Changing a minibinder against a WYL domain-containing protein

A glutamate in a loop of the target sat among the side chains of a binder helix, its negative charge paired with arginines. The target was a WYL domain-containing protein from Bacteroidota, and its partner was an 86-residue minibinder. All structures and binding outcomes here were computed, not measured.

The target sequence: MIALLTDAIQSQLLIEFEYDGGLRVVEPHCHGTSSKGNHVLRAYQVDGYSSTGKMGWKLYDVSKITSITVQEEKFLTLRPDYSRGDKGMVSIYHEL

The starting binder: QNLSPEIQKYLRELGEPAQIAEELAAEVGASPETRRKYDELSREMFEALGKAKSEAELEIIIQEFATGFVKMQRVLRKQLRALEAQ

Here is the predicted structure of the unmutated complex.
């Protein structure tokens, strides 16, 4: 999982996965460990299920991600409101 | 011409997802309606870029249209894979 997410972030490829009962398509930007020790992913959701019905920035618990596939589509560079050094993480494996 | 290096990079990069979508549409033999959807998205992009009054607006426009073309690529790739599986 760590290598897969690092490679997807580094290559700027979309990923698709199941999360909380719905399929999601996201732009992976940063992953690391939270203060609780959870592996977390900061990503911008561009398509698929959202419990609020809204696309945009999400923080995913990687332990809840299933059926993950790296996609062929490259996303453009950073979103304007993306900041390195995600405050939801105490340690970062890889970031854009 | 006095745009920041980051915005200049974004503008150069925006052309790539649009070009890939156009090439995929040609490859799957896209209908005249799919071709119209591509042309409409492209026209809307250039109109929005021409009306932008700040680099902040340009960033938003670039990211929104890049996302739109990337989503179009996904649709077209699914069509291409379906044709190849016949």
């Amino acid at each position: 999982m760590i290598a897969l997410l690092t490679d997807a972030i580094q290559s700027q490829l979309l990923i698709e996965f199941e999360y909380d009962g719905g399929l999601r398509v996201v732009e992976p930007h940063c992953h690391g460990t939270s203060s609780k020790g959870n592996h977390v992913l900061r990503a911008y959701q561009v398509d698929g299920y959202s419990s609020t019905g809204k696309m945009g920035w999400k923080l995913y618990d990687v332990s809840k991600i299933t059926s993950i596939t790296v996609q062929e589509e490259k996303f453009l560079t950073l979103r304007p409101d993306y900041s390195r050094g995600d405050k939801g993480m105490v340690s970062i494996y890889h970031e854009l | 011409q006095n745009l920041s290096p980051e915005i200049q990079k974004y503008l150069r990069e925006l052309g790539e997802p649009a070009q890939i979508a156009e090439e995929l549409a040609a490859e799957v033999g896209a209908s005249p309606e799919t071709r119209r959807k591509y042309d409409e998205l492209s026209r809307e992009m250039f109109e929005a870029l021409g009306k932008a009054k700040s680099e902040a607006e340009l960033e938003i426009i670039i990211q929104e249209f890049a996302t739109g073309f990337v989503k179009m690529q996904r649709v077209l790739r699914k069509q291409l894979r379906a044709l190849e599986a016949q």

That glutamate was target E73. From helix 3, binder R74, R77 and R81 formed salt bridges across the acidic patch it shared with E16 and E72, while helix 1 lay against target L76 and T77. Each trial changed the best binder so far, called the baseline, and was compared with it.

Trial 1. P17F, in helix 1, increased predicted affinity greatly and entered the baseline. Proline had only grazed target L76, whereas phenylalanine lay against K74, F75 and L76, and binder I62 gained contact with target L78. Better hydrophobic coverage of the loop probably helped, as may removing a proline from a helix.

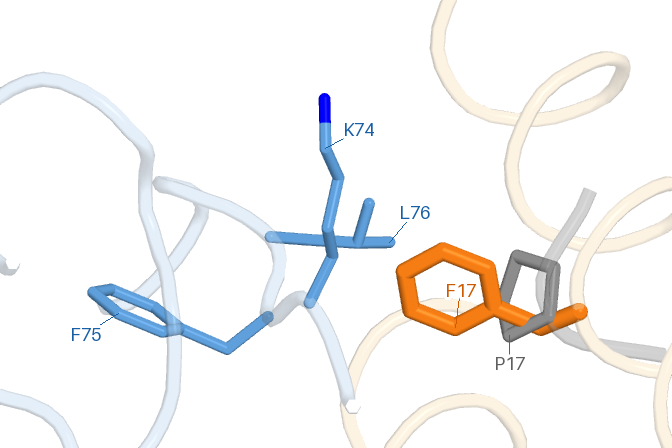
P17F beside target K74, F75 and L76, with the old side chain gray, the new one orange and target residues blue. These views use one predicted model apiece and draw its polar contacts as dashes; the text follows the consensus of the predictions, so the two can differ.

Trial 2. E59R, I62N and R77H, all in helix 3, underperformed badly in silico. Histidine kept a hydrogen bond to target E73 but lost the salt bridge. The new arginine and asparagine both met target L78, while binder E13 and Q63 lost their loop contacts. Weaker charge pairing or added polarity beside a leucine could have contributed.

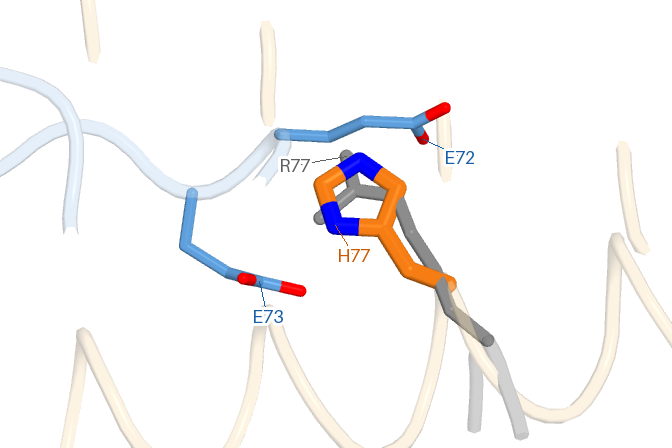
R77H beside target E72 and E73.

Trial 3. With Y10V and R77F, predicted affinity decreased sharply. The tyrosine had rested on target L78, and the arginine had paired with target E73. The variant could not be placed reliably, so the loss of those interactions was only a plausible explanation.

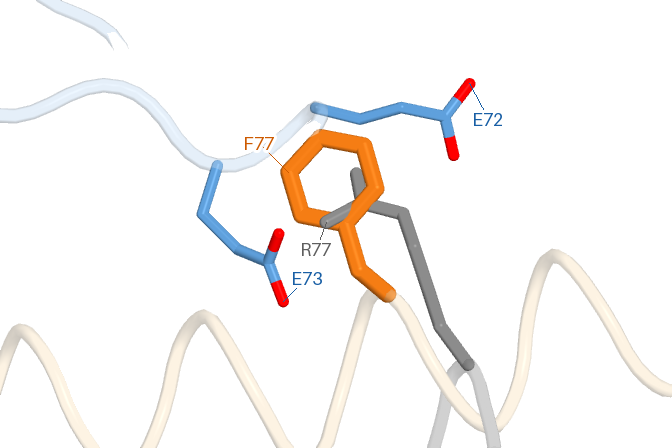
R77F with target E72 and E73.

Trial 4. F17W underperformed the baseline in silico. Tryptophan touched target K74, F75 and L76 just as phenylalanine had. The larger ring may have fitted less comfortably, but the contacts did not explain the decline.

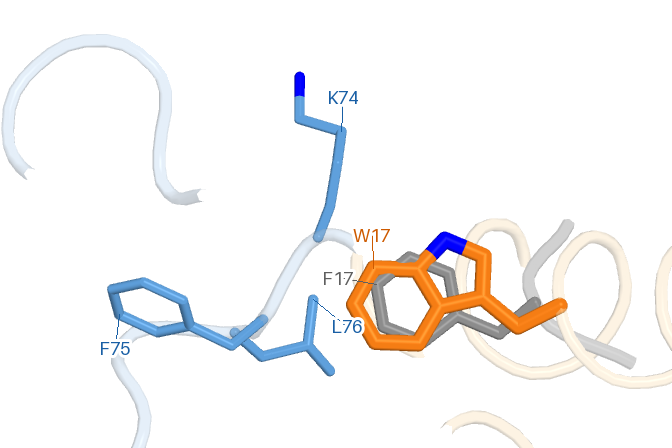
F17W against target K74, F75 and L76.

Trial 5. Q73L, in helix 3, brought a large decrease in predicted affinity. Both side chains merely brushed target E73, although binder F17 lost contact with target F75. A polar residue may have suited these acidic surroundings better, but the size of the effect remained unexplained.

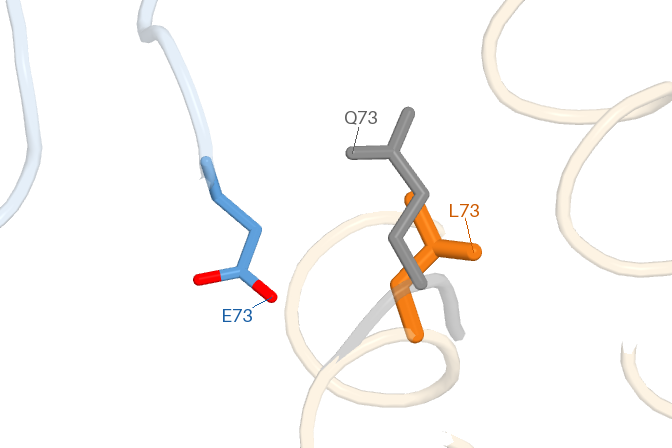
Q73L near target E73.

Trial 6. T67L together with Q73L underperformed by a wide margin in silico. No dependable complex emerged. Leucine could not supply threonine's hydrogen bond to target R79, but Q73L had been very costly alone, so the effect of T67L was unknown.

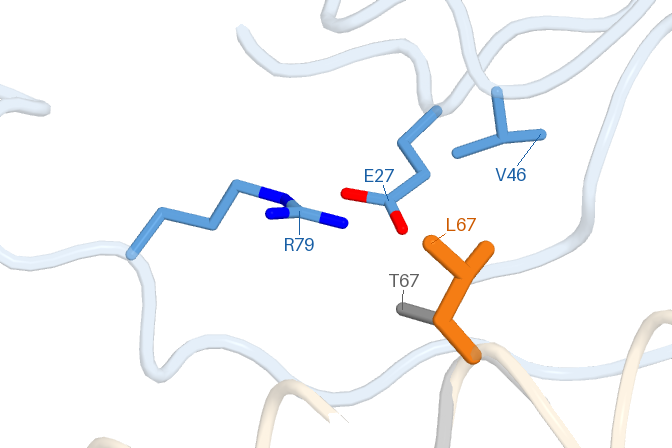
T67L, laid onto the earlier design's pose, near target E27, V46 and R79.

Trial 7. E13D, Q63M and R77E decreased predicted affinity steeply. The original residues had contacted target L76, L78 and E73, respectively, and the variant's placement was uncertain. Reversing a positive charge beside target E72 and E73 probably caused repulsion, though that change was not tested alone.

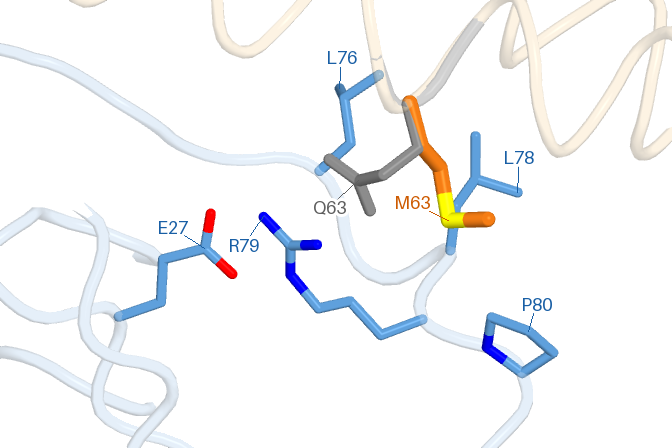
Q63M, overlaid on the earlier design's pose, near target L78, R79 and P80.

Trial 8. The combination of Y10M, I62M and R77A underperformed severely in silico. Binder Y10 and I62 had both leaned on target L78, and alanine could not replace arginine's salt bridge to target E73. Without a trustworthy model of the complex, whether the methionines preserved any packing stayed open.

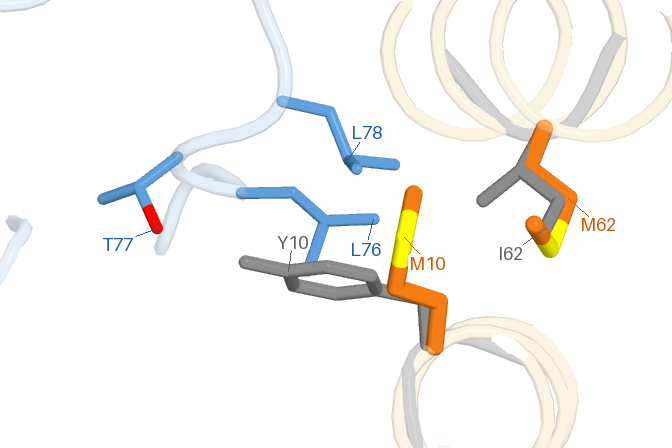
Y10M and I62M, superimposed on the earlier design's pose, with target L76, T77 and L78.

Trial 9. E59A and Q63S, in helix 3, increased predicted affinity, and both were carried forward. Alanine settled against target L78, which glutamate had hardly reached, while serine loosened glutamine's contacts with L78 and R79. Binder K71 also regained contact with target D47. A small nonpolar neighbor may have suited the leucine, but neither change could be credited separately.

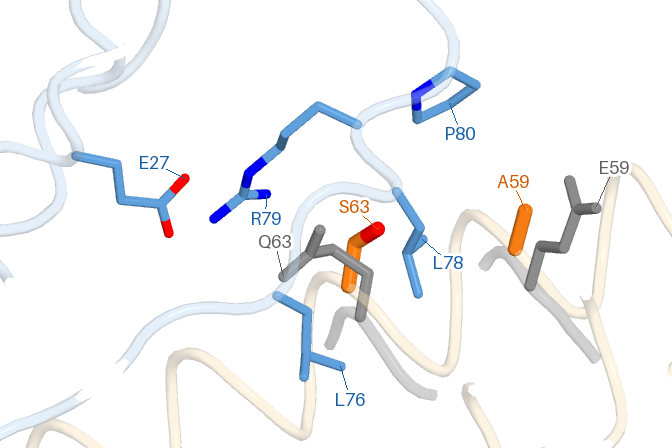
Q63S and E59A near target L78, R79 and P80.

Trial 10. After Y10F, F17I and R77G, predicted affinity decreased greatly. Phenylalanine stayed on target L78 but lacked the hydroxyl to bond with T77. Isoleucine reached only target L76, and glycine gave up target E72 and E73. Glycine also tends to destabilize helices, adding another possible cause.

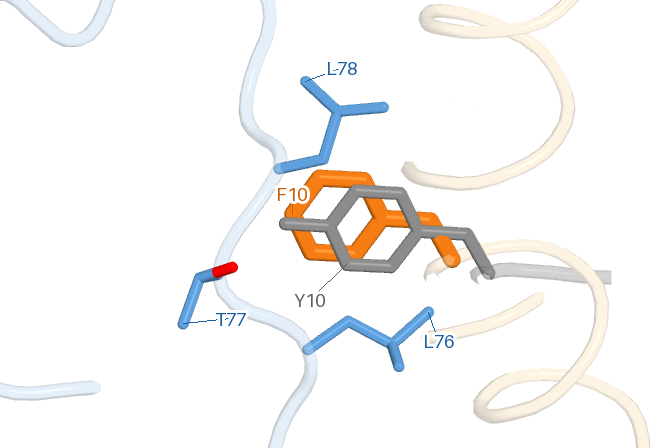
Y10F beside target L76, T77 and L78.

Trial 11. S63R underperformed in silico. Arginine made fuller contact with target L78, R79 and P80 than serine had, but brought its positive charge close to R79. Binder T67, V70 and K71 also lost some packing. Repulsion plausibly outweighed the added contact.

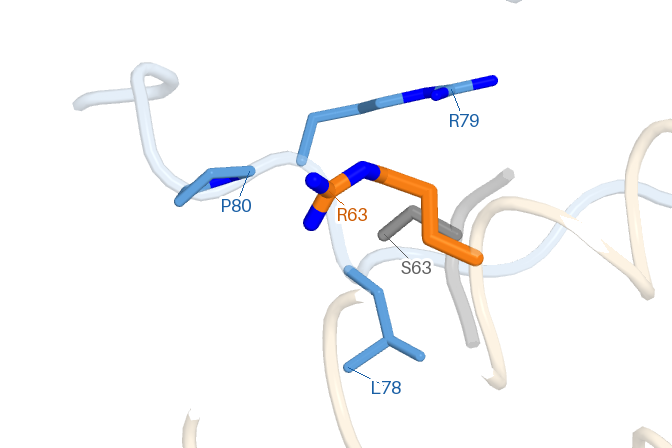
S63R with target L78, R79 and P80.

Trial 12. Y10L, F17M and T67H produced a large decrease in predicted affinity. Leucine and methionine still touched target L76, and histidine still touched target V46, but the hydrogen bonds to target T77 and R79 disappeared. Packing alone may not have compensated for those polar interactions.

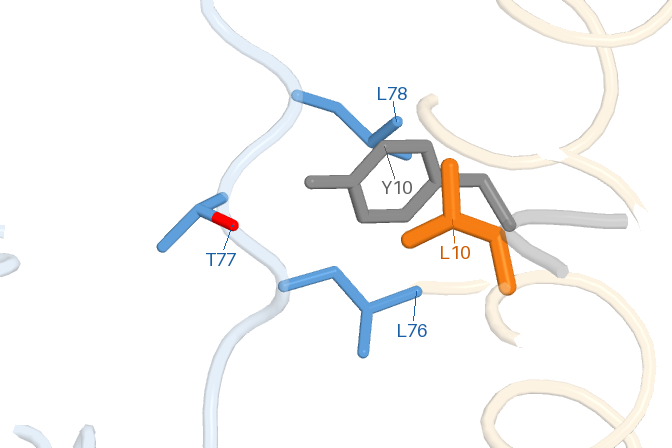
Y10L near target L76, T77 and L78.

Trial 13. F17L left predicted affinity essentially unchanged, and the baseline kept phenylalanine. Leucine held target L76 without reaching K74 or F75, while binder S63 gained a hydrogen bond to target R79. This suggested that covering L76 mattered more than having an aromatic ring.

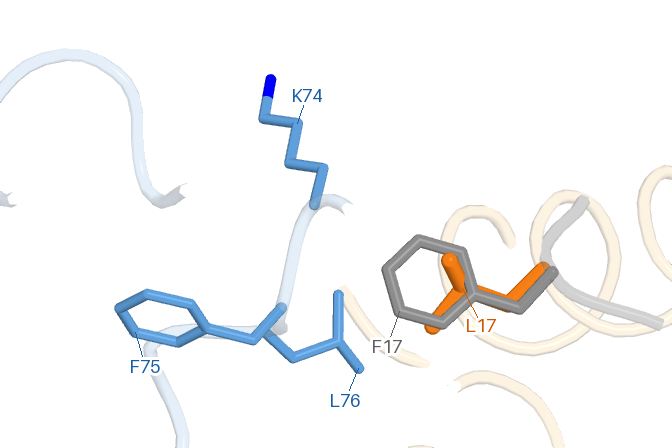
F17L beside target K74, F75 and L76.

Trial 14. V70I with R77L strongly underperformed in silico. The binder shifted, and its residue 70 moved from target L14 and E73 to V46. Leucine touched target E73 without a salt bridge, and binder Y10 lost its hydrogen bond to target T77. Either extra bulk or lost charge could have displaced the helices.

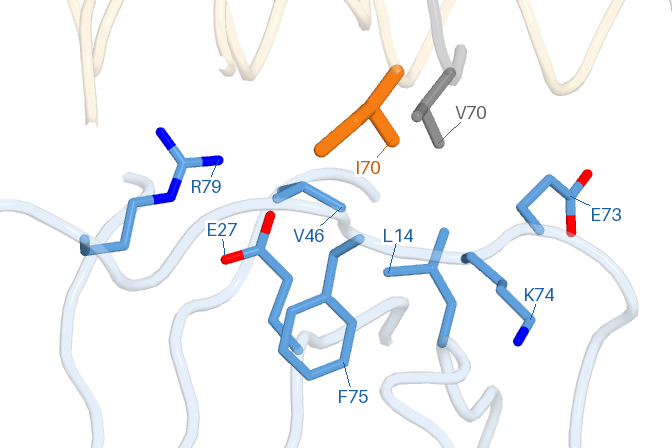
V70I among target L14, V46 and E73.

Trial 15. T67D performed about level with the baseline in silico and was not adopted. Aspartate turned the hydrogen bond with target R79 into a salt bridge, but approached the negative E27 and lost contact with V46. The gain and the costs may have cancelled.

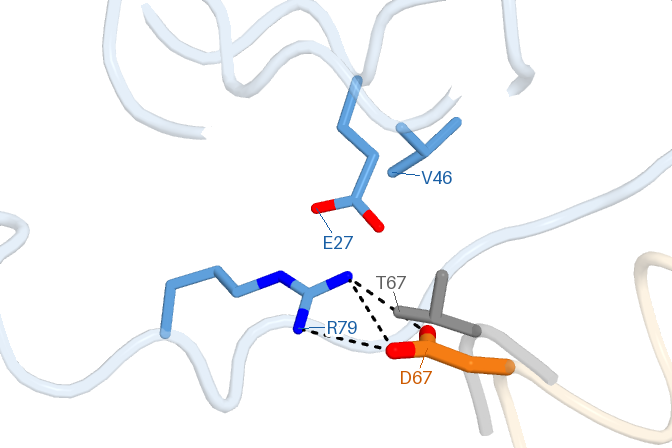
T67D with target E27, V46 and R79.

Trial 16. I60Q, K71W and R74H, in helix 3, decreased predicted affinity sharply. Binder residue 60 remained peripheral, and tryptophan added a hydrogen bond to target D47. Histidine, however, lost arginine's salt bridges to target E16 and E73. That loss seemed the likeliest cause, although binder K78 picked up target E16 and the changes were not separated.

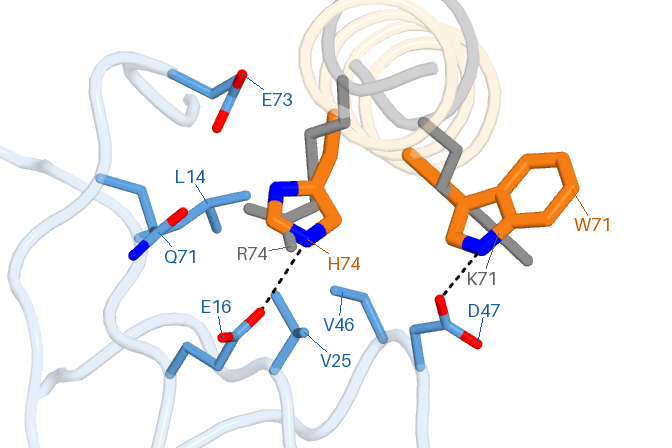
R74H and K71W near target E16, V25, D47, Q71 and E73.

Trial 17. E22L, in helix 1, made no appreciable difference to predicted affinity and was not kept. Neither side chain consistently reached the target, which fitted a position outside the interface.

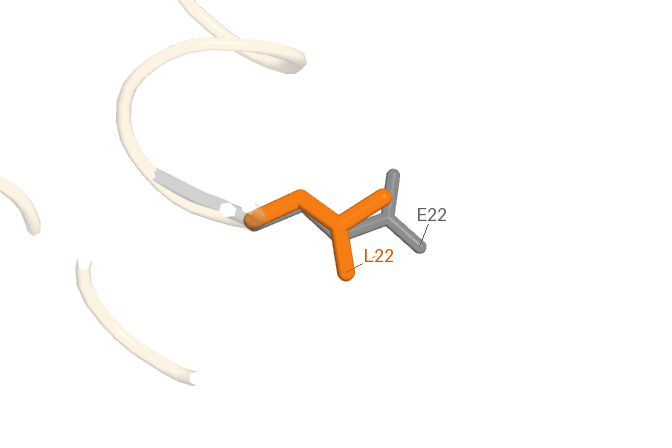
E22L, with no target residue close enough to be drawn.

Trial 18. V70R underperformed heavily in silico. Valine had nestled against target L14 and E73, and the variant had no reliable bound arrangement. Despite the nearby negative charge, this spot was probably too tight for arginine.

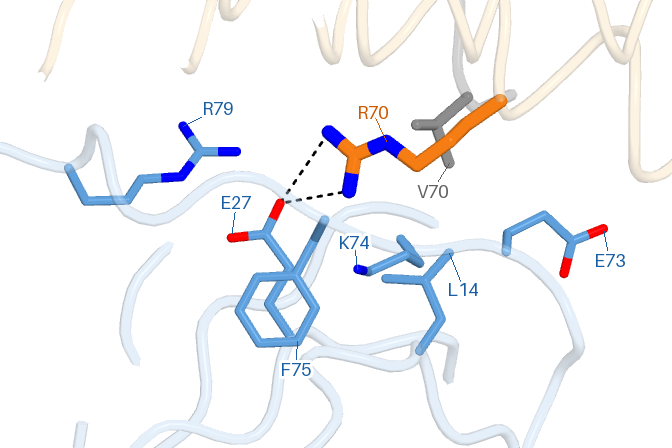
V70R with target L14, E73 and R79.

Trial 19. With E13K, S63Q and T67D, predicted affinity increased, giving a new baseline. Lysine lay on target L76 as glutamate had, the restored glutamine packed against target L78 and R79, and aspartate paired with R79 while remaining near E27. T67D alone had been neutral, so the gain presumably involved the other changes or the combination.

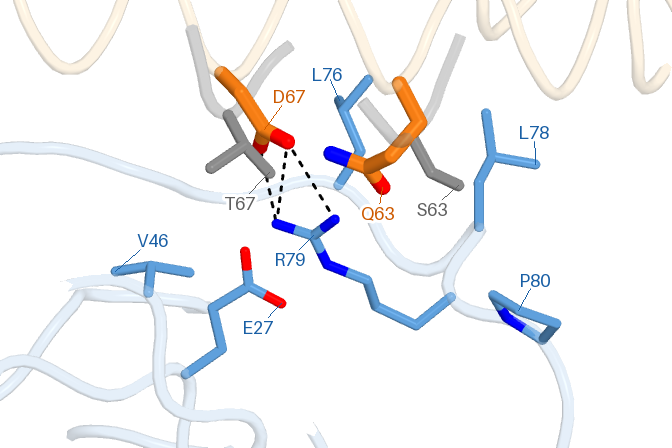
S63Q and T67D near target E27, L78 and R79.

That last design was the best overall and far outperformed the start in silico. It carried E13K, P17F, E59A and T67D, with Q63 restored, and its interface was predicted with confidence.

The final binder: QNLSPEIQKYLRKLGEFAQIAEELAAEVGASPETRRKYDELSREMFEALGKAKSEAELAIIIQEFADGFVKMQRVLRKQLRALEAQ

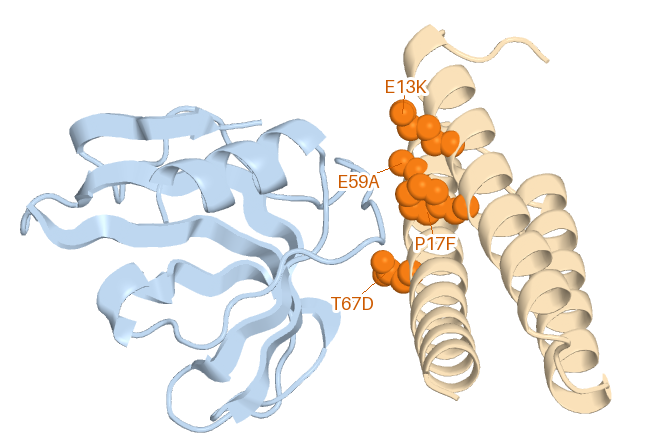
The whole final complex, with the target pale blue, the binder pale orange and side chains that differ from the start as orange spheres.

The predictions favored a binder that covered the target's loop leucines and matched its acidic patch. Against target L76 to L78, that meant phenylalanine or leucine at binder position 17, rather than proline or tryptophan. Support came from nonpolar I62 and A66, and from Y10, which offered both packing and a hydrogen bond. Against target E16, E72 and E73, the best design kept binder R74, R77 and R81. Every replacement of R74 or R77 fared much worse, though always alongside other changes, and R81 went untested.

Between these regions, the predictions favored compact valine at binder position 70 and polar glutamine at 73. Near target R79, they accepted glutamine or serine at binder position 63, and threonine or aspartate at 67. They disfavored arginine at 63 or 70 and leucine at 73.